# Nanobody variants against a Bacillaceae DUF2507 protein

The target is a DUF2507 domain-containing protein from Bacillaceae.

Target sequence: MESRDETFGYDLLRNDILKEVFGQEHDSILYWVGKALARKYPLHTIEETIDFFEKANWGTLSLVKEKKQERLFELRGEWMDKKDDRCYQLEAGFLAQQVETWLSSYTAATQTKKKGIIHIQVESDLHDAIEA

Starting nanobody (VHH), numbered sequentially along the chain: ELQLVESGGGLVQAGGSLTVSCAASGRTENVFYMGWSRQAPGKERELVAGIFDGGEKKYADTVKGRFTISRDNAKNTLYLQMNSLKPEDTAMYYCAAAEFFEIGLLIAYWGQGTQVTVSG

Folding the sequences together gives this model.
């Protein structure tokens, strides 16, 4: 049983330290940071990805729609019901890179914030295969 | 630990060119990002250019087309080629690197900076 409901230290590090490195470009670059992180921590299944999100204190991830070229995820966390300054481009880039690797096809993700829930739309282009 | 040392700054005429370098020493195997930021007097530090371990490059709009970032992995050296320099490019140029510390966390490293001054 994980007792990591205390996220203050992570929120401080994530929100302030990342801004120190990337400045005003923080949000525009965070997607690429997420892709880099996925390359360091390659995952192989949706279940592993859900577990990774829990261990990383990114929140509770669920896959709510899956088609050949499209996956819709929902991301939930206790902090999202309050004032939430976190940028979720990190999680979007991470998911895009994991799926891109699974399908060997160019994949992009977008995220939309709706009260208490982050929706991450992941779309793959199966006509553009990724070559080494 | 990782140390960054910038070099190559100096005085240059408007329209001229200059290359700044950043030598990285120490443990580099977990570095996923290296880049350049700059700070002009009375201004906030701003990102100039960066390169990720996948080869992705990012440039600030104010330098696109004029500046080129590159990395020599064999020498652990980051370069910024600056062409068509303008007086507003005058700033202290800082090298930065980032590595992943833990899942979802990072450590940032900064050099002490090298001054670029564009006259005219």
């Amino acid at each position: 049983m994980e007792s990591r409901d205390e996220t203050f230290g992570y929120d401080l590090l994530r929100n302030d330290i990342l801004k120190e490195v990337f400045g005003q470009e923080h949000d525009s670059i965070l997607y690429w940071v997420g892709k880099a992180l996925a390359r360091k921590y390659p995952l192989h299944t949706i279940e592993e990805t859900i577990d990774f999100f829990e261990k990383a204190n990114w929140g509770t991830l669920s896959l709510v729609k899956e088609k050949k070229q499209e996956r819709l995820f929902e991301l939930r966390g206790e902090w999202m019901d309050k004032k939430d300054d976190r940028c979720y481009q990190l999680e979007a880039g991470f998911l895009a890179q994991q799926v891109e690797t699974w399908l060997s096809s160019y994949t992009a993700a977008t995220q939309t914030k709706k009260k208490g829930i982050i929706h991450i739309q992941v779309e793959s282009d199966l006509h553009d295969a990724i070559e080494a | 630990e990782l140390q960054l040392v910038e070099s190559g700054g100096g005085l240059v005429q408007a329209g001229g060119s200059l290359t700044v370098s950043c030598a990285a020493s120490g443990r580099t195997e977990n570095v996923f990002y290296m880049g350049w930021s700059r700070q002009a007097p009375g201004k906030e530090r701003e990102l100039v250019a960066g390169i990720f371990d996948g080869g992705e490059k990012k440039y600030a709009d104010t330098v696109k087309g004029r500046f080129t970032i590159s990395r020599d992995n064999a020498k652990n050296t980051l370069y910024l080629q600056m062409n068509s320099l303008k007086p507003e490019d005058t700033a202290m140029y800082y090298c930065a690197a980032a590595e992943f510390f833990e899942i979802g966390l990072l450590i940032a490293y900064w050099g002490q900076g090298t001054q670029v001054t564009v006259s005219g």

All structures here, and all judgments of whether an edit strengthens, weakens or maintains binding, are computed rather than measured.

## CDR1 and CDR2 along the target's helical face

Round 1 makes the edit E56D in CDR2. In the starting design, binder E56 lies against target W32 and forms a salt bridge with target R39. The variant scores far below the start and is set aside. It has no reliably predicted position on the target, so its contacts cannot be read. Aspartate keeps the negative charge but is one methylene shorter, which suggests that the side chain needs glutamate's reach to lie along the tryptophan and meet the arginine.

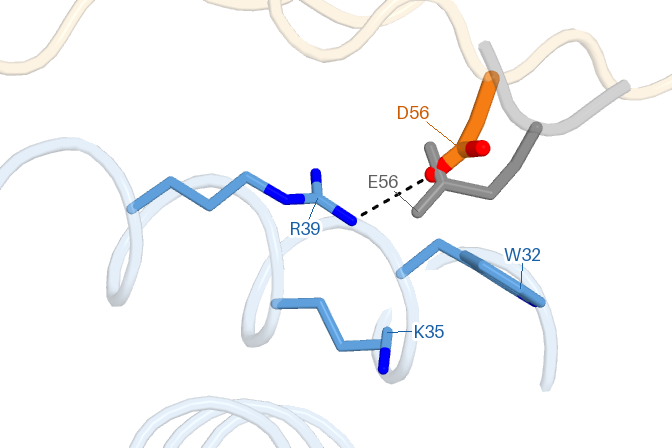
The E56D edit near target W32, K35 and R39, with the old side chain in gray, the new one in orange and target residues in blue. Each close-up shows one of several predicted models, with close polar atoms joined by dashes; only those that persist from model to model count as bonds in the text.

Round 2 pairs F32Y with Y33M in CDR1. Binder F32 rests on target V33 and A36, while binder Y33 touches target F22. Together the edits score far below the start, and the modelled complex is uncertain. A new hydroxyl may be unwelcome against valine and alanine, or flexible methionine may be a poor substitute for a flat ring. The round cannot separate these possibilities.

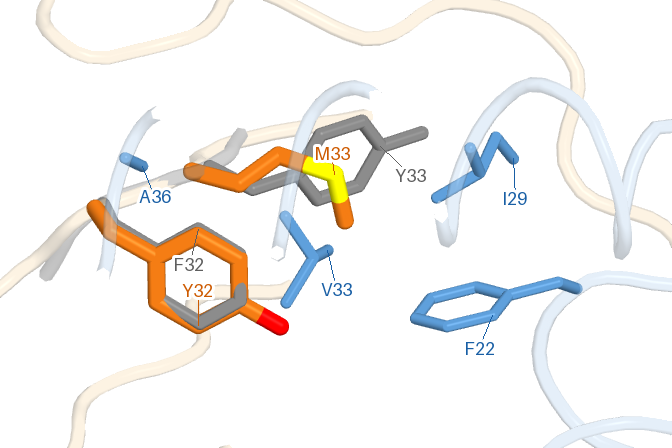
F32Y and Y33M, shown with target F22, I29, V33 and A36.

Round 3 tries D53A, at a CDR2 aspartate that forms a second salt bridge to target R39. Alanine scores far below aspartate and yields no dependable binding geometry. A methyl group cannot pair with arginine, so the likely cost is the lost charge interaction. Binder E56 is still present, but one acid apparently does not suffice here.

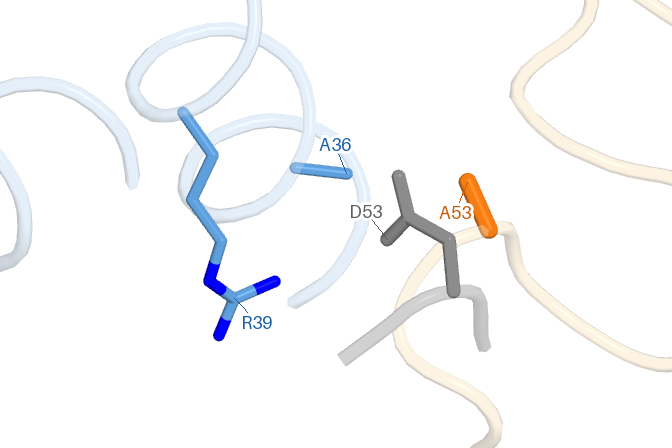
D53A beside target A36 and R39.

Round 4 combines D53L and K58T in CDR2. Binder D53 pairs with target R39, and binder K58 makes a salt bridge to target E25 while touching target I29. This variant also scores far below the start and cannot be placed with confidence. Given round 3, removing the acid could account for the drop by itself, which leaves the effect of threonine unknown.

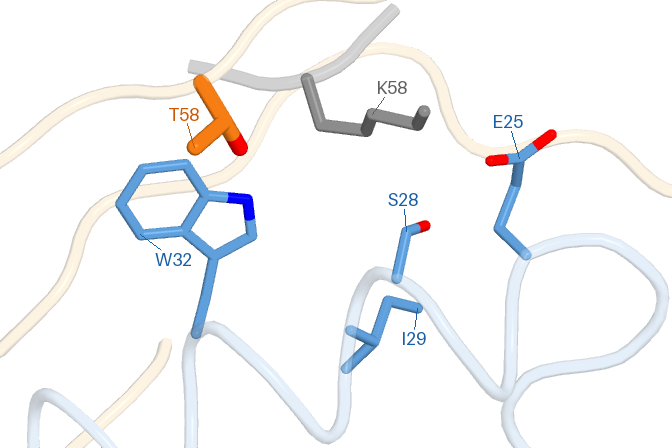
The K58T edit among target E25, S28, I29 and W32.

## CDR3 and its partners in CDR2

Round 5 introduces F100G in CDR3, where the phenylalanine sits against target A36, L37 and K40. Glycine scores far below it, and no trustworthy complex emerges. Removing the ring probably uncovers a nonpolar patch formed by the alanine, the leucine and the hydrocarbon stem of the lysine. Glycine may also make the loop more mobile.

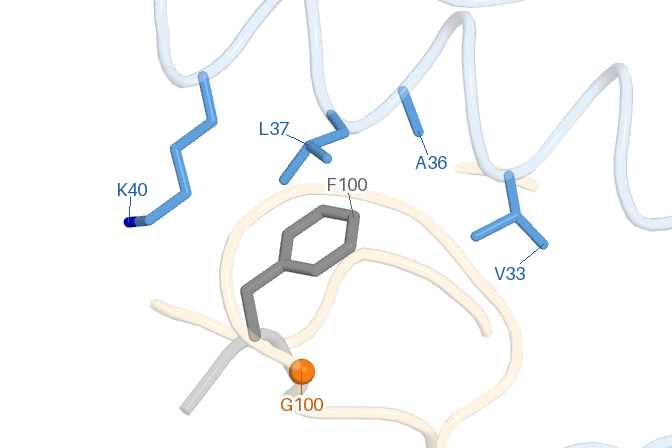
F100G, with the variant laid onto the earlier design's pose beside target V33, A36, L37 and K40.

Round 6 joins D53Q in CDR2 to L106F in CDR3. The binder's aspartate is a partner of target R39, and its leucine contacts target L18. The pair scores far below the start, with the binding arrangement unresolved. Glutamine can form hydrogen bonds but has no charge, so the result fits a need for an acid at binder position 53. It says little about L106F alone.

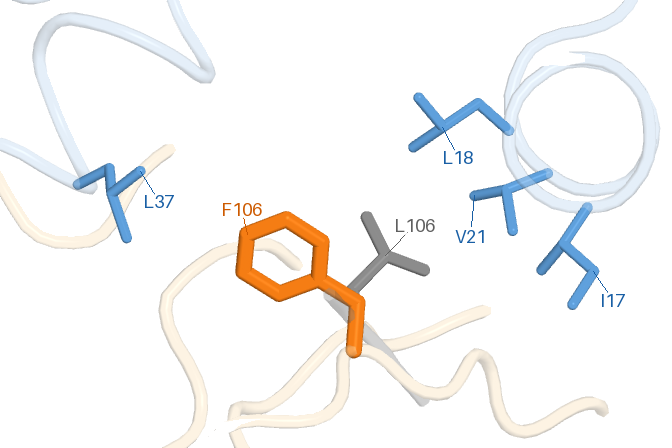
L106F, superimposed on the earlier design's pose, with target I17, L18, V21 and L37.

Round 7 makes F100R, again replacing the ring that covers target A36, L37 and K40. The result scores far below the start, and the prediction settles on no clear placement. Arginine is large, so bulk alone seems insufficient. Its positive charge would sit near target K40 and over nonpolar side chains. Both edits at this position point to a preference for a hydrophobic ring.

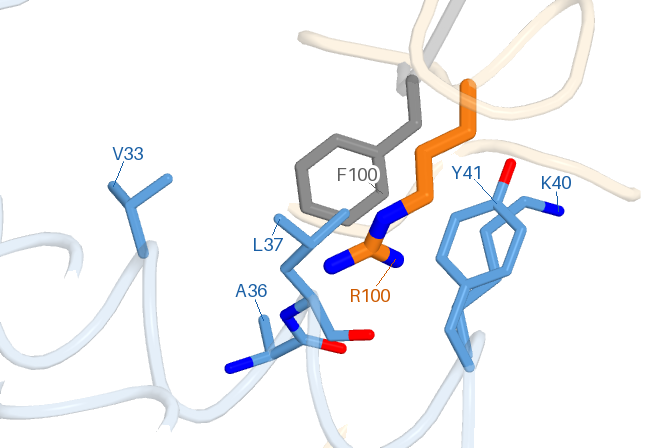
F100R, overlaid on the earlier design's pose, with target V33, A36, L37, K40 and Y41.

Round 8 enlarges two side chains through F52W in CDR2 and I103F in CDR3. Binder F52 nestles among target I29, W32 and V33, and binder I103 meets the target's Y41, F52 and A56. The variant scores far below the start, which remains the best design so far. Its structure is too uncertain to supply contacts. One of the larger rings may not fit, but this round alone cannot say which.

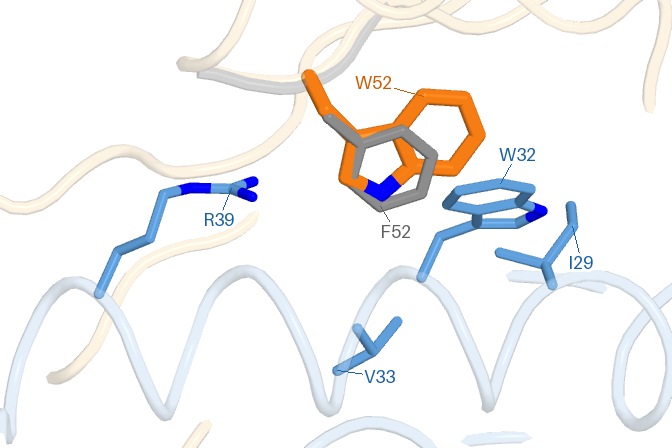
F52W, placed on the earlier design's pose, with target I29, W32, V33 and R39.

Round 9 puts I103F and L106F together in CDR3. The isoleucine touches target Y41, F52 and A56, and the leucine touches target L18. This combination scores above the start and becomes the best design so far, with both edits carried forward. Binder F103 keeps the isoleucine's partners and adds target K55, while binder F106 reaches target R14 and V33 as well as L18.

Broader nonpolar packing is a plausible reason, although neither edit can take the credit alone. Since both are tolerated here, the drops in rounds 6 and 8 more likely come from D53Q and F52W.

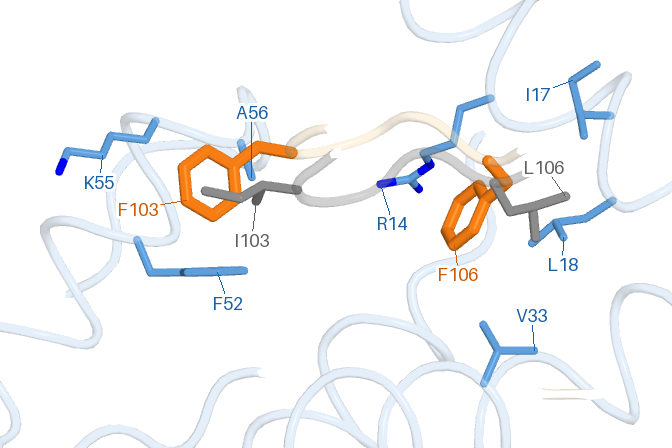
I103F and L106F with target R14, I17, L18, V33, F52, K55 and A56.

## Around target E25, W32 and L18

Round 10 applies K58Y in CDR2 and F106I in CDR3. In the best design so far, binder K58 forms a salt bridge with target E25 and leans on target W32, while binder F106 contacts target R14, L18 and V33. The new variant scores above that design, and both edits are kept.

Binder Y58 now lies against target I29, and binder I106 against target L13, I17 and L18. The salt bridge is gone, as are the contacts of binder framework residue L47 with target E25 and binder L105 with target Y10. Branched isoleucine may fit the aliphatic patch better, or tyrosine may cover the helix better than lysine does. Their contributions are not separated, but the salt bridge to target E25 appears dispensable.

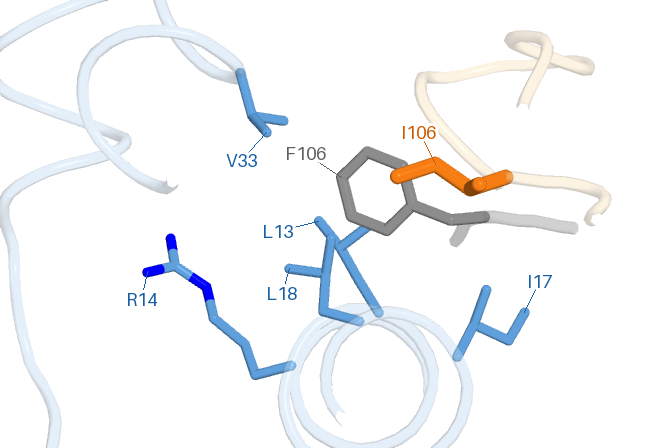
The F106I edit alongside target L13, R14, I17, L18 and V33.

Round 11 tests Y58F, removing only the hydroxyl from the ring that touches target I29. Phenylalanine scores below the best design so far, so tyrosine stays. The new ring contacts target E25, I29 and W32, and binder L47 regains its contact with target E25. These added contacts do not explain the decline. One possibility is that a hydroxyl, able to hydrogen-bond to water or to target E25, suits this partly polar spot.

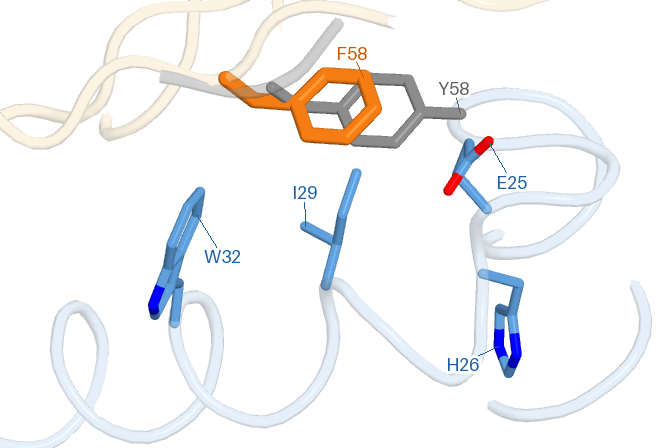
Y58F next to target E25, H26, I29 and W32.

Round 12 makes E56Y, replacing the glutamate that lies along target W32 and pairs with target R39. The edit scores far below the best design so far and is dropped. Binder Y56 still touches the tryptophan, but the salt bridge disappears. Elsewhere, target E25 gains a contact from binder L47 and a hydrogen bond from binder Y58, without making up the loss. Read with round 1, this suggests that binder position 56 needs both charge and length.

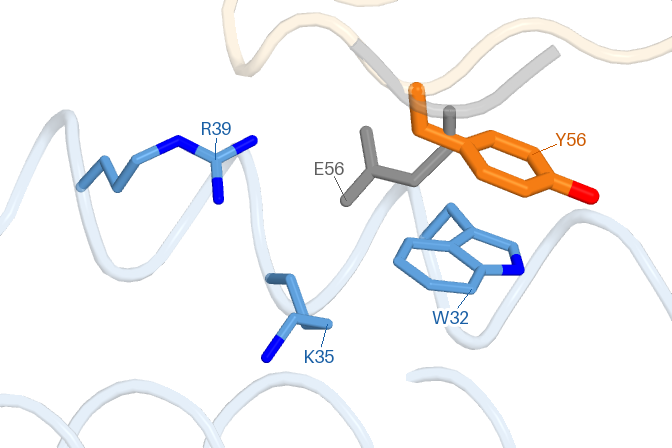
E56Y with target W32, K35 and R39.

Round 13 changes adjacent CDR2 residues with F52V and D53V. At this stage binder F52 contacts target F22, W32 and V33, and binder D53 still pairs with target R39. The double valine scores far below the best design so far, and its placement on the target is unreliable. Every variant lacking this aspartate has fared similarly. Shrinking the phenylalanine may cost packing too, but that effect is not isolated.

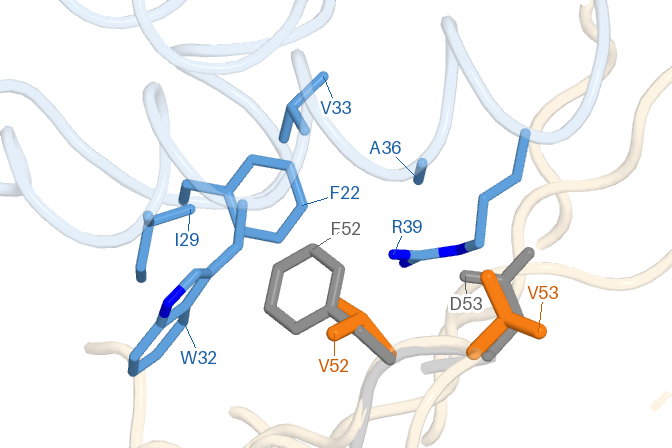
F52V and D53V, laid onto the earlier design's pose, with target F22, I29, W32, V33, A36 and R39.

## The edge of CDR3

Round 14 tries L105D, at a leucine that by now only grazes target L12. Aspartate scores above the best design so far and is carried forward. Binder D105 merely brushes target L13, so direct contacts do not account for the gain. If this position mostly faces solvent, a charged side chain may be more comfortable than a greasy one, or it may favor a useful loop shape.

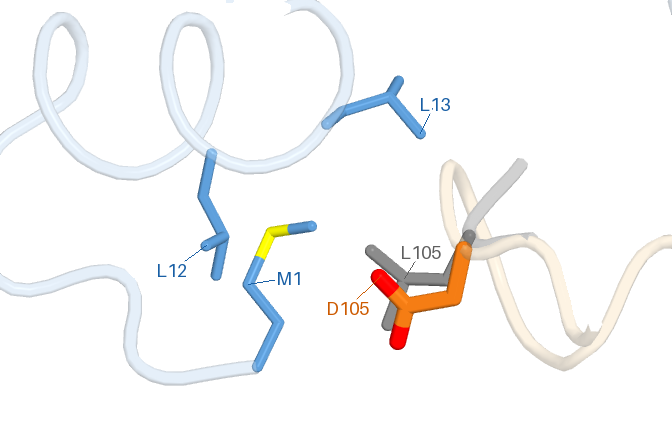
L105D near target M1, L12 and L13.

Round 15 makes I107V, shortening a CDR3 side chain that has no consistent contact with the target. The variant scores about level with the best design so far, and isoleucine is retained. Binder V107 makes glancing contact with target I17, while binder F103 loses its contacts with target F52 and A56. These shifts leave no clear mark on the outcome, and the position seems to tolerate a small, conservative edit.

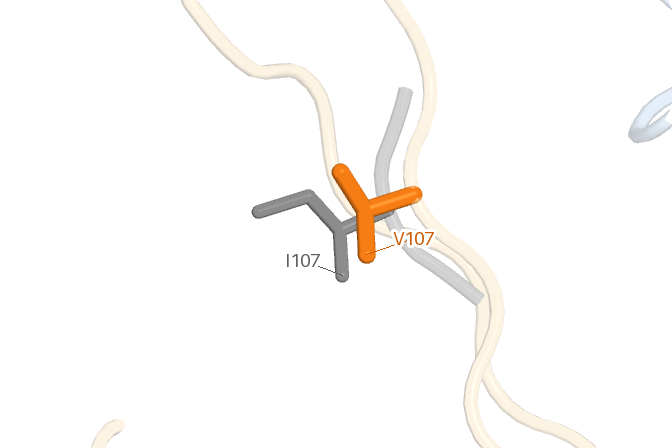
The I107V edit, with no target residue close enough to be drawn.

## The whole interface

The best design overall comes from round 14. It differs from the start by K58Y, I103F, L105D and L106I, scores far above it, and has a confidently predicted interface.

Final sequence: ELQLVESGGGLVQAGGSLTVSCAASGRTENVFYMGWSRQAPGKERELVAGIFDGGEKYYADTVKGRFTISRDNAKNTLYLQMNSLKPEDTAMYYCAAAEFFEFGDIIAYWGQGTQVTVSG

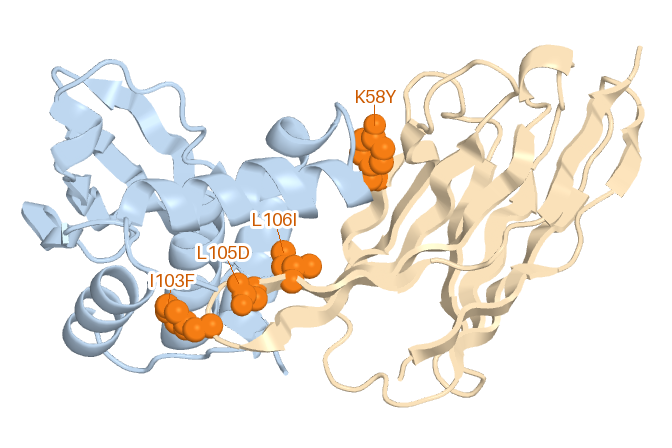
The final complex, with the target in pale blue, the binder in pale orange and the side chains that differ from the start as orange spheres.

The predictions favor a binder that covers the target's helices with nonpolar side chains and offers two acids to target R39: aspartate at binder position 53 and the longer glutamate at 56. They also favor a hydrophobic ring at binder position 100, over target A36, L37 and K40. At binder position 58, tyrosine is preferred to phenylalanine, and in the final model it hydrogen-bonds to target E25 while lying against target I29 and W32.

Paired edits give less direct support for binder F32 and Y33 in CDR1, binder F52 against target F22, W32 and V33, binder F103 against target F52, K55 and A56, and binder I106 against target L13, I17 and L18. At the rim, binder position 105 does better with aspartate than leucine. The modelled hydrogen bonds from binder N30 to target K40 and binder W110 to target E20 remain untested by edits.

For predicted binding, the changes to avoid in the binder are neutralizing either acid facing target R39, shortening E56, replacing F100 with glycine or arginine, removing the hydroxyl of Y58 and, less certainly, resizing F52 or altering the CDR1 aromatic pair.